# Mutations in a minibinder against a fascin domain-containing protein

The target was a fascin domain-containing protein from leotiomyceta.

Target sequence: MFHSRVEPQPSQYSDSSTVSPVTTPPETEAGNFPDDQDPLRDDGPSLHLVPWPGSTFIIRSVSCGRVLTLINGQITLTEQGSRGSFYWVCVEAKGWLGFRNTVSGKFLGHNDKGMLRCSVDRHQGWENFCFRMRPEGGCVLLMTHWDRLWHVGFKKEDGKEKLAKIGDGASDGIVWEFIKV

Starting minibinder sequence: GLTEAQIEAIVDDELARFVRLHPGYSPFKHEVFRDMFRQVADAAVAEGDITAEELHERIREHFEREAQ

Structure prediction before any mutation:
Amino acid sequence: MFHSRVEPQPSQYSDSSTVSPVTTPPETEAGNFPDDQDPLRDDGPSLHLVPWPGSTFIIRSVSCGRVLTLINGQITLTEQGSRGSFYWVCVEAKGWLGFRNTVSGKFLGHNDKGMLRCSVDRHQGWENFCFRMRPEGGCVLLMTHWDRLWHVGFKKEDGKEKLAKIGDGASDGIVWEFIKV
Amino acid sequence: GLTEAQIEAIVDDELARFVRLHPGYSPFKHEVFRDMFRQVADAAVAEGDITAEELHERIREHFEREAQ
Repeated sequence: MFHSRVEPQPSQYSDSSTVSPVTTPPETEAGNFPDDQDPLRDDGPSLHLVPWPGSTFIIRSVSCGRVLTLINGQITLTEQGSRGSFYWVCVEAKGWLGFRNTVSGKFLGHNDKGMLRCSVDRHQGWENFCFRMRPEGGCVLLMTHWDRLWHVGFKKEDGKEKLAKIGDGASDGIVWEFIKV
Repeated sequence: GLTEAQIEAIVDDELARFVRLHPGYSPFKHEVFRDMFRQVADAAVAEGDITAEELHERIREHFEREAQ
């Protein structure tokens, strides 16, 4: 039985920062992976790679050097090498990237409030990702919200910062780098 | 509970078994695979008391499933 998502692709593409438009149109469900992320361009581990299906990555915040980690059932940023699981298998379904945790086997996604989680066995709407390269380096991760694409970033909940898809703060999205392993 | 040294020994043993059974294994990636095996072990230990035999089984079953 397949889980259905109710949030359609976003229709608004105005970019308040006007950073380089991504080479991948974010509004289509047809797979639009940037070709510059082809495995044939991989010069080896840790070269500033973007994600592509079929490989495993560490997903590291450029600003703080901490990595996307599943620990105690929660998605957070931790120092690499601390407790938790921070290896992510990149997959593709219907034109969208997905990230499956190597320890739990579950997909990175969000809950009904947009908070990041890693708790479902399927790669569907709330587990769909794409990215945009930044001219300054690194990239931003994008998730669907109705007919829009929202950045992954921090959102305060009860005075604590938690990872979430964030809307009108698109310029405040976390900048990531992907380290192929 | 299991000590750090016991967990490391179990991880090393299960990794060695995995390498022997998977001819496409790259020695270049040895430490990455060791990290992955250790993370599975840490998750299993965090769930509650676990014996060494149970930890061997949890790691082995996990990576046999992933190898399919």

All structures and effects on binding described here were predicted computationally, and none was measured.

## Trial 1: leucine in place of His62

Leucine in place of His62, in the binder's third helix, underperformed the starting design in silico. The histidine had hydrogen-bonded to the backbone of target Thr102 and rested against target Val103, whereas the variant could not be placed reliably. Leucine cannot form that side-chain bond, which may have mattered in this sequence. The starting sequence remained the working design.

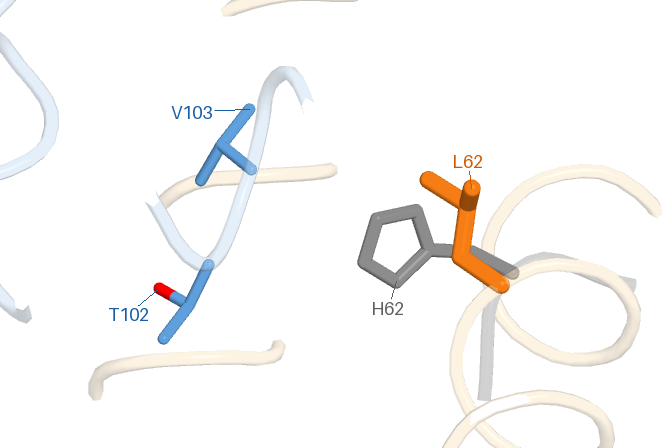
Leucine (orange) in place of His62 (gray) beside target Thr102 and Val103 (blue), overlaid on the earlier design's pose. The close-ups each come from a single predicted structure, whose polar contacts are dashed; only those that persist from model to model count as bonds in the text.

## Trial 2: tryptophan in place of Met36

With tryptophan in place of Met36, in the second helix, the binder underperformed the working design in silico. Methionine had lain against target Tyr87, and no dependable binding arrangement emerged without it. The rigid indole was probably too bulky for a space that suited a flexible chain.

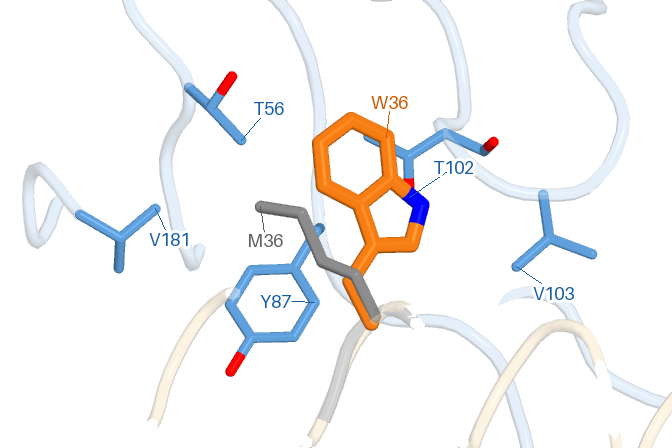
Tryptophan in place of Met36, overlaid on the earlier pose near target Tyr87, Thr102 and Val103.

## Trial 3: tryptophan in place of Leu15

Tryptophan in place of Leu15, in the first helix, underperformed in silico. Although the leucine had no consistent contact with the target, the variant's position became uncertain. So large a ring may have disturbed the packing of the binder's own helices.

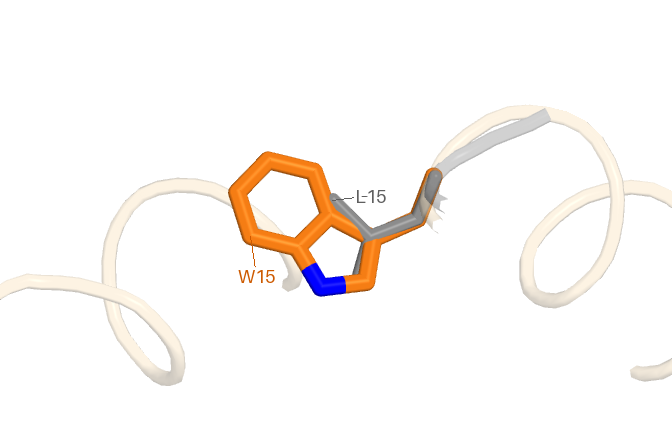
Tryptophan in place of Leu15, overlaid on the earlier pose, with no target residue close enough to draw.

## Trial 4: leucine in place of Tyr25

Leucine in place of Tyr25, in the loop between the first two helices, outperformed the working design in silico and was carried forward. Neither residue engaged the target steadily, but binder Phe28 gained contacts with target Gly44 and Val181. The smaller loop residue may have let the nearby part of the second helix settle against the target.

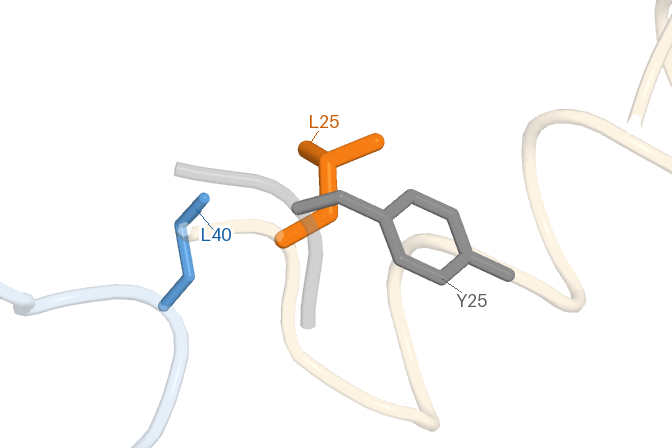
Leucine in place of Tyr25 near target Leu40, with the earlier binder overlaid on the variant's pose.

## Trial 5: alanine in place of Arg17

The variant with alanine in place of Arg17, in the first helix, underperformed in silico. Position 17 had no lasting target contact in either form, yet binder Phe28 lost its packing against target Val181. This suggested an indirect effect on how the binder sat.

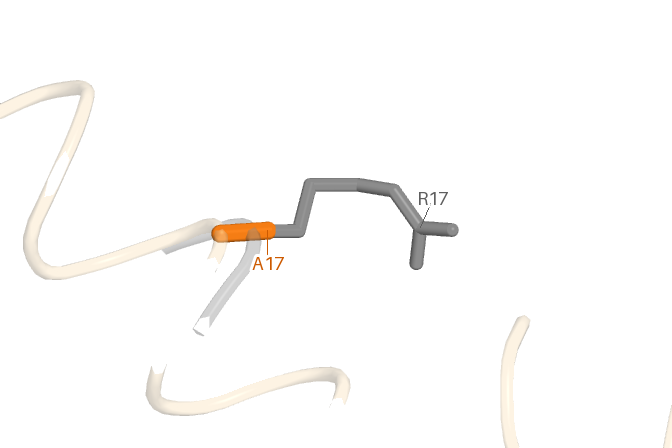
Alanine in place of Arg17, with no target residue near enough to show.

## Trial 6: valine in place of Ser26

Valine in place of Ser26, in the binder's loop, underperformed by a wide margin in silico. Serine had only grazed target Asp43, but the variant had no reliable placement. A branched, nonpolar side chain may have suited neither the loop's shape nor its acidic neighbour on the target.

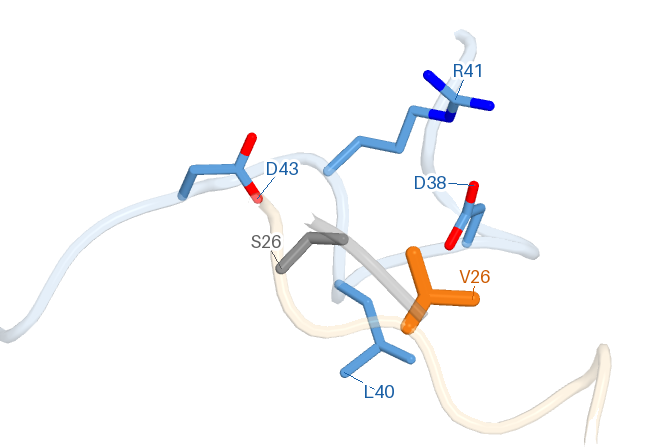
Valine in place of Ser26, overlaid on the earlier pose beside target Asp38, Leu40, Arg41 and Asp43.

## Trial 7: phenylalanine in place of His62

Phenylalanine in place of His62, in the third helix, underperformed the working design in silico. The new ring lay against target Thr102 but lacked histidine's hydrogen bond to that backbone and its contact with target Val103. Binder Lys29 gained a salt bridge with target Asp42, while binder Glu4 lost one with target Arg83. These distant changes suggested that the larger ring had shifted the binder.

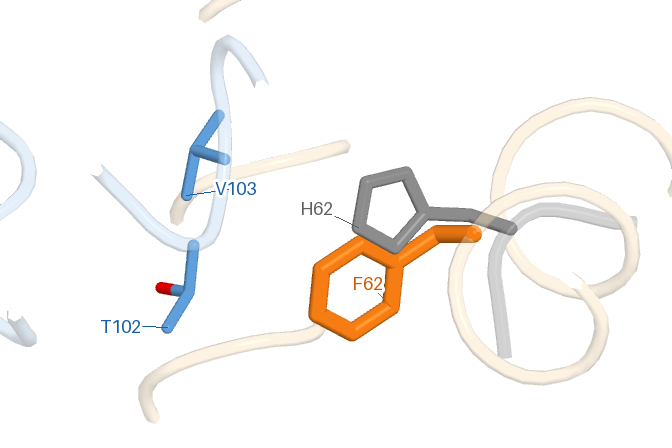
Phenylalanine in place of His62 beside target Thr102 and Val103.

## Trial 8: glutamine in place of Ser26

With glutamine in place of Ser26, the binder underperformed heavily in silico. The loop serine had brushed target Asp43, while the variant gave no trustworthy complex. Because polar glutamine and nonpolar valine both fared badly, serine's small size probably mattered more than polarity alone.

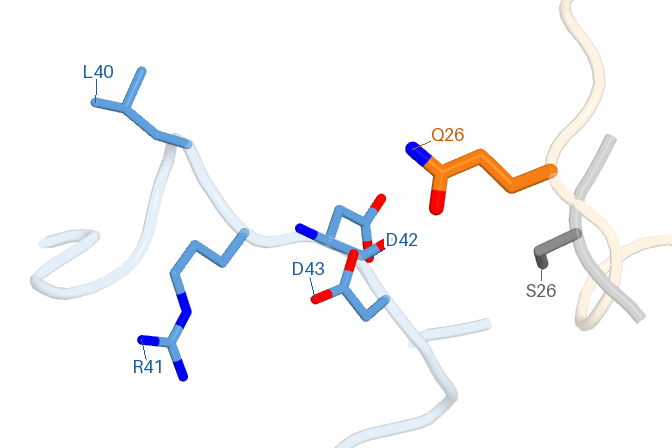
Glutamine in place of Ser26 near target Leu40, Arg41, Asp42 and Asp43.

## Trial 9: methionine in place of Gln39

Methionine in place of Gln39, in the second helix, greatly underperformed in silico. Glutamine had hydrogen-bonded to the backbone of target Gly84 and fitted against target Gly84, Ser85 and Tyr87. The variant's binding mode was unresolved. Methionine has a similar reach but no amide, which pointed to a need for a polar tip against this target loop.

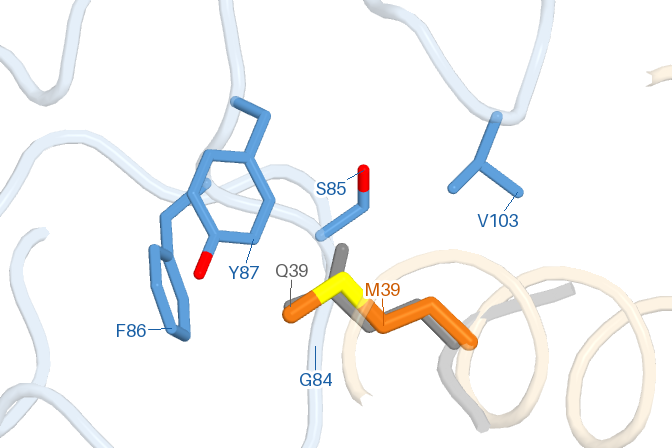
Methionine in place of Gln39 beside target Gly84, Ser85, Phe86 and Tyr87.

## Trial 10: tyrosine in place of Lys29

Tyrosine in place of Lys29, in the second helix, underperformed sharply in silico. Lysine had donated a hydrogen bond to the backbone of target Val181, despite lying near the positive charge of target Lys180. The mutation removed that possible repulsion but left the binder without a well-defined position. The slender, flexible amine-bearing chain seemed to be worth its electrostatic cost.

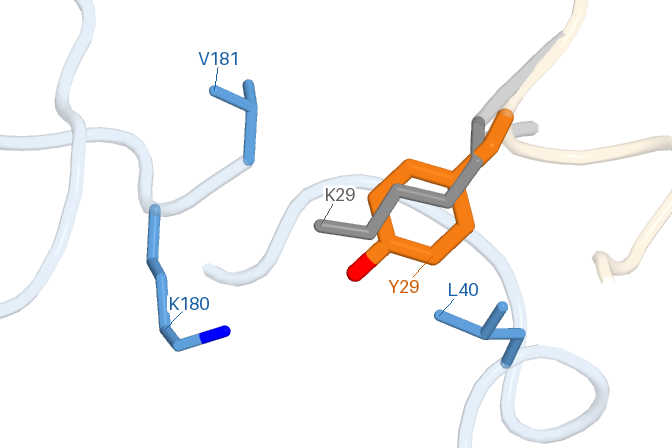
Tyrosine in place of Lys29, overlaid on the earlier pose near target Leu40, Lys180 and Val181.

## Trial 11: tryptophan in place of Gln39

The binder carrying tryptophan in place of Gln39 underperformed by a large margin in silico. No credible arrangement replaced glutamine's fit against target Gly84, Ser85 and Tyr87. Tryptophan can donate a hydrogen bond, but its bulk probably kept it from approaching the target backbone as the amide had.

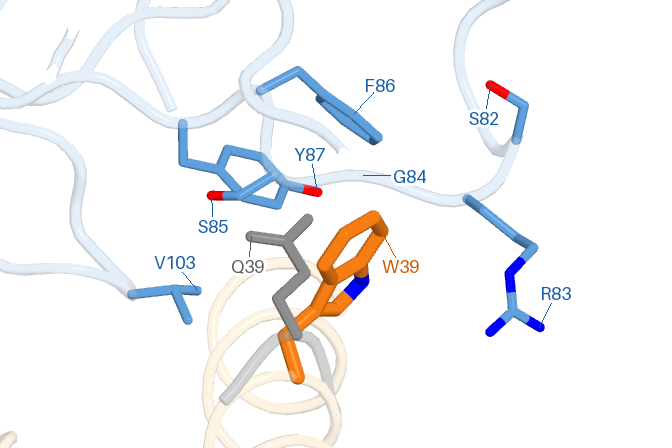
Tryptophan in place of Gln39 alongside target residues Ser82 to Tyr87 and Val103.

## Trial 12: phenylalanine in place of Gln39

Phenylalanine in place of Gln39 strongly underperformed the working design in silico. Its ring could not reproduce the hydrogen bond to target Gly84, and the modelled complex was again uncertain. Together with methionine and tryptophan, it suggested that hydrophobic surface could not substitute for glutamine's shape and amide.

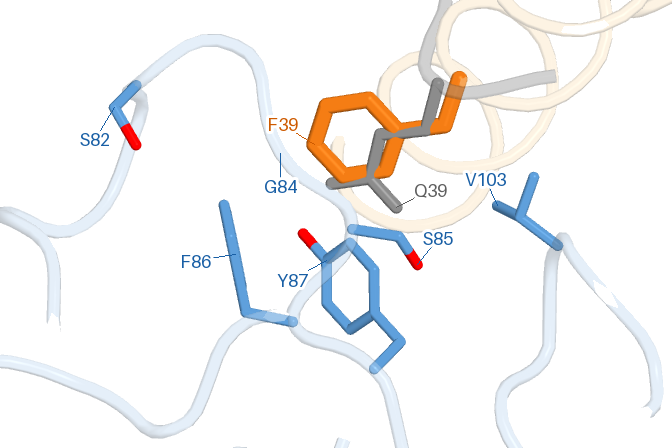
Phenylalanine in place of Gln39 near target Gly84, Ser85, Phe86 and Tyr87.

## Trial 13: phenylalanine in place of Leu15

With phenylalanine in place of Leu15, in the first helix, the binder outperformed the working design in silico, and the mutation was kept. Neither side chain made a persistent target contact, so the contacts did not explain the gain. Phenylalanine may have filled space within the binder that was too tight for tryptophan.

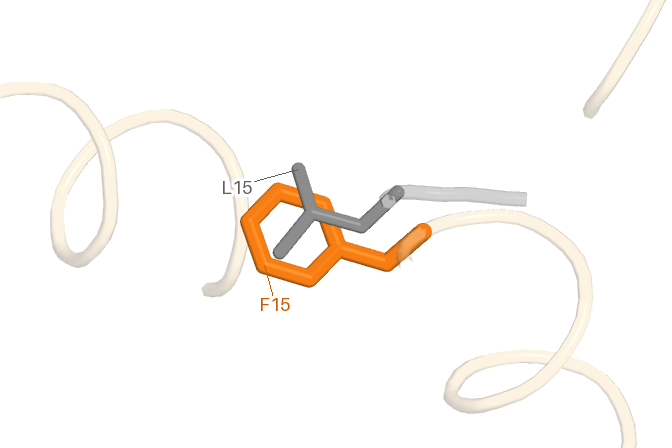
Phenylalanine in place of Leu15, with no target residue within drawing range.

## Trial 14: tyrosine in place of Lys29, alongside Phe15

Tyrosine in place of Lys29, now in the binder carrying Phe15, again underperformed severely in silico. Here lysine had hydrogen-bonded to the backbones of target Pro39 and Val181 and lain against target Pro39, Leu40 and Asp42, still near target Lys180. The variant could not be positioned with confidence. A rigid phenol was presumably unable to bridge these two stretches of the target.

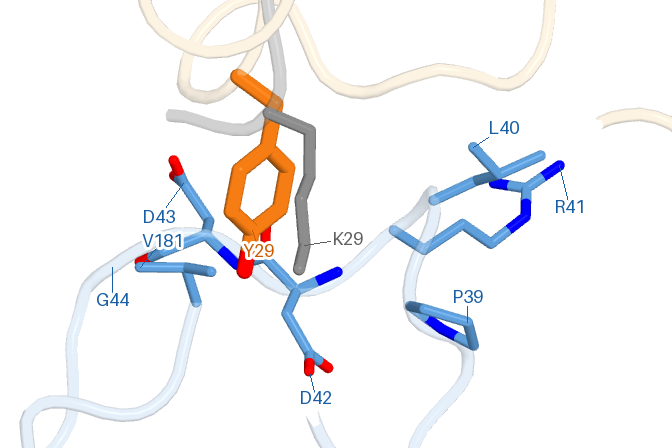
Tyrosine in place of Lys29, overlaid on the earlier pose beside target residues Pro39 to Gly44 and Val181.

## Trial 15: leucine in place of Phe18

Leucine in place of Phe18, in the first helix, outperformed in silico and joined the working design. Position 18 had no steady target contact before or after, but contacts along the third helix changed. Binder Arg65 gained a hydrogen bond to the backbone of target Thr102 while approaching the like-charged target Arg100. Binder Glu66 came to rest against target Thr102, and binder His62 lost its contact with target Val103. The smaller side chain may have allowed the helices to repack.

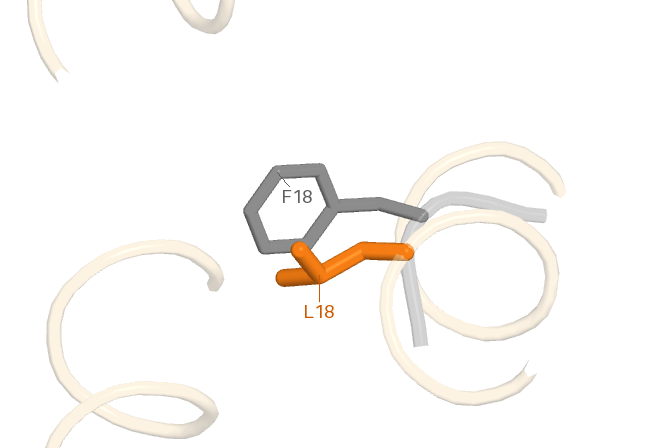
Leucine in place of Phe18, with no target residue close enough to appear.

## Trial 16: valine in place of His62

The variant with valine in place of His62 outperformed in silico and became the working design. Histidine's hydrogen bond to the backbone of target Thr102 gave way to glancing contacts with target Thr102 and Val103. That bond may have become dispensable once binder Arg65 reached the same backbone, and compact valine may have fitted where leucine and phenylalanine did not. Those two were tried in earlier sequences, however, so size and context could not be separated.

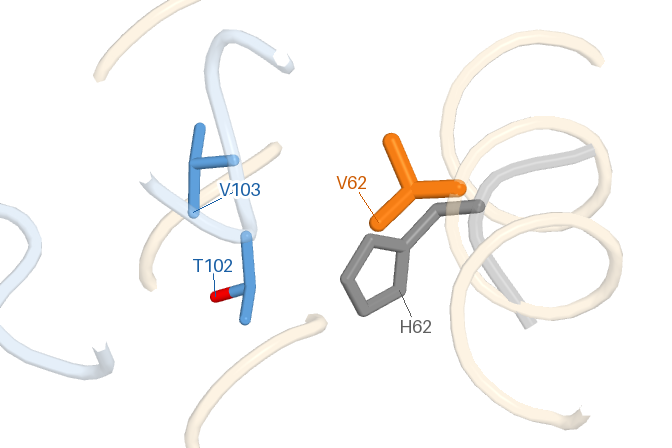
Valine in place of His62 beside target Thr102 and Val103.

## Trial 17: glutamate in place of Arg17

Glutamate in place of Arg17, in the first helix, roughly matched the working design in silico and was not adopted. Neither residue held a contact with the target. Since charge reversal was tolerated whereas alanine had earlier underperformed, a long polar side chain may have mattered more than the sign of its charge.

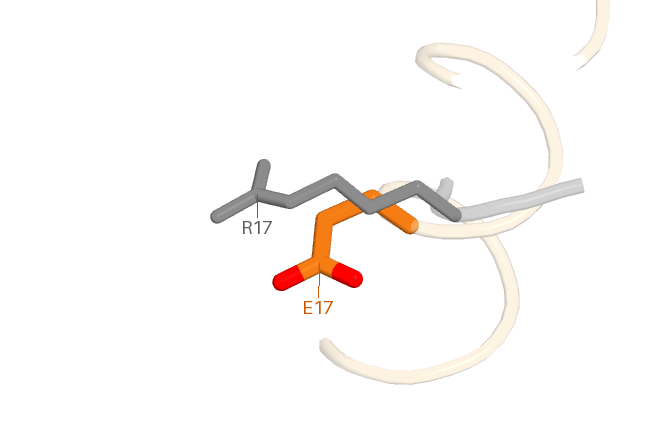
Glutamate in place of Arg17, with no target residue near enough to draw.

## Trial 18: glutamate in place of Asp35

With glutamate in place of Asp35, in the second helix, the binder performed about level with the working design in silico, and aspartate was retained. Glutamate preserved the hydrogen bond and packing with target Tyr87 and also reached target Phe86. Binder Arg65, however, lost a hydrogen bond to the backbone of target Val103, which may have offset the added contact.

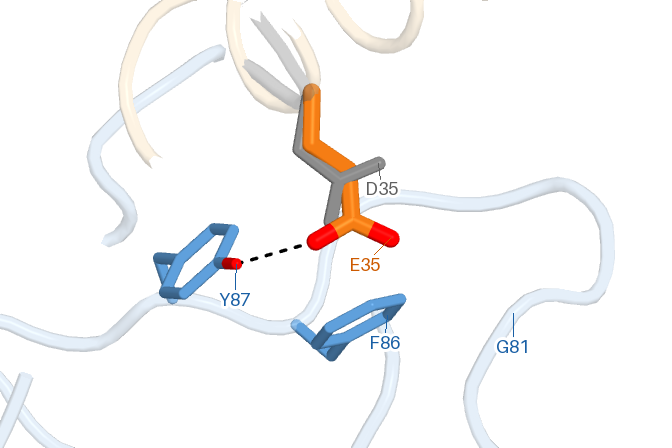
Glutamate in place of Asp35 near target Gly81, Phe86 and Tyr87.

## The design with Phe15, Leu18, Leu25 and Val62

The best design carried phenylalanine in place of Leu15, leucine in place of both Phe18 and Tyr25, and valine in place of His62. It far outperformed the starting design in silico, and its interface was predicted with confidence.

Final sequence: GLTEAQIEAIVDDEFARLVRLHPGLSPFKHEVFRDMFRQVADAAVAEGDITAEELHERIREVFEREAQ

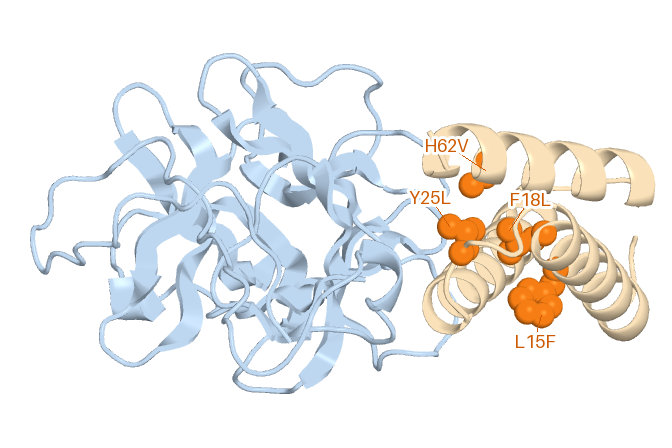
The whole final complex, with the target pale blue, the binder pale orange and the side chains that differ from the start as orange spheres.

## What the predictions favored

The binder's second helix carried most of the modelled interface. Its Val32, Asp35, Met36 and Gln39 gathered around target Tyr87, its Phe28 lay against target Asp43, Gly44, Pro45 and Val181, and its Val40 met target Val103. In the binder's third helix, Arg58 bonded to the backbone of target Val103, Arg65 bonded to those of target Thr102 and Val103, and Glu66 formed a salt bridge with target Arg100. Of these binder positions, only 35, 36 and 39 were tested by mutation.

The predictions most strongly favored keeping polar binder residues that bonded to the target's backbone: a small serine at 26 for target Asp42, a flexible lysine at 29 for target Val181, and glutamine at 39. The glutamine's bond to target Gly84 appeared in intermediate designs, although only its packing remained in the final one. Either acidic residue served at binder position 35, and methionine was preferred to tryptophan at 36.

The predicted gains came from the edge of the interface or outside it, with phenylalanine at 15, leucine at 18 and 25 and, in that setting, a compact valine at 62. The mutations to avoid were larger residues at 26, tyrosine at 29, hydrophobic residues at 39, tryptophan at 15 or 36, alanine at 17 and, at least in the earlier sequences, leucine or phenylalanine at 62.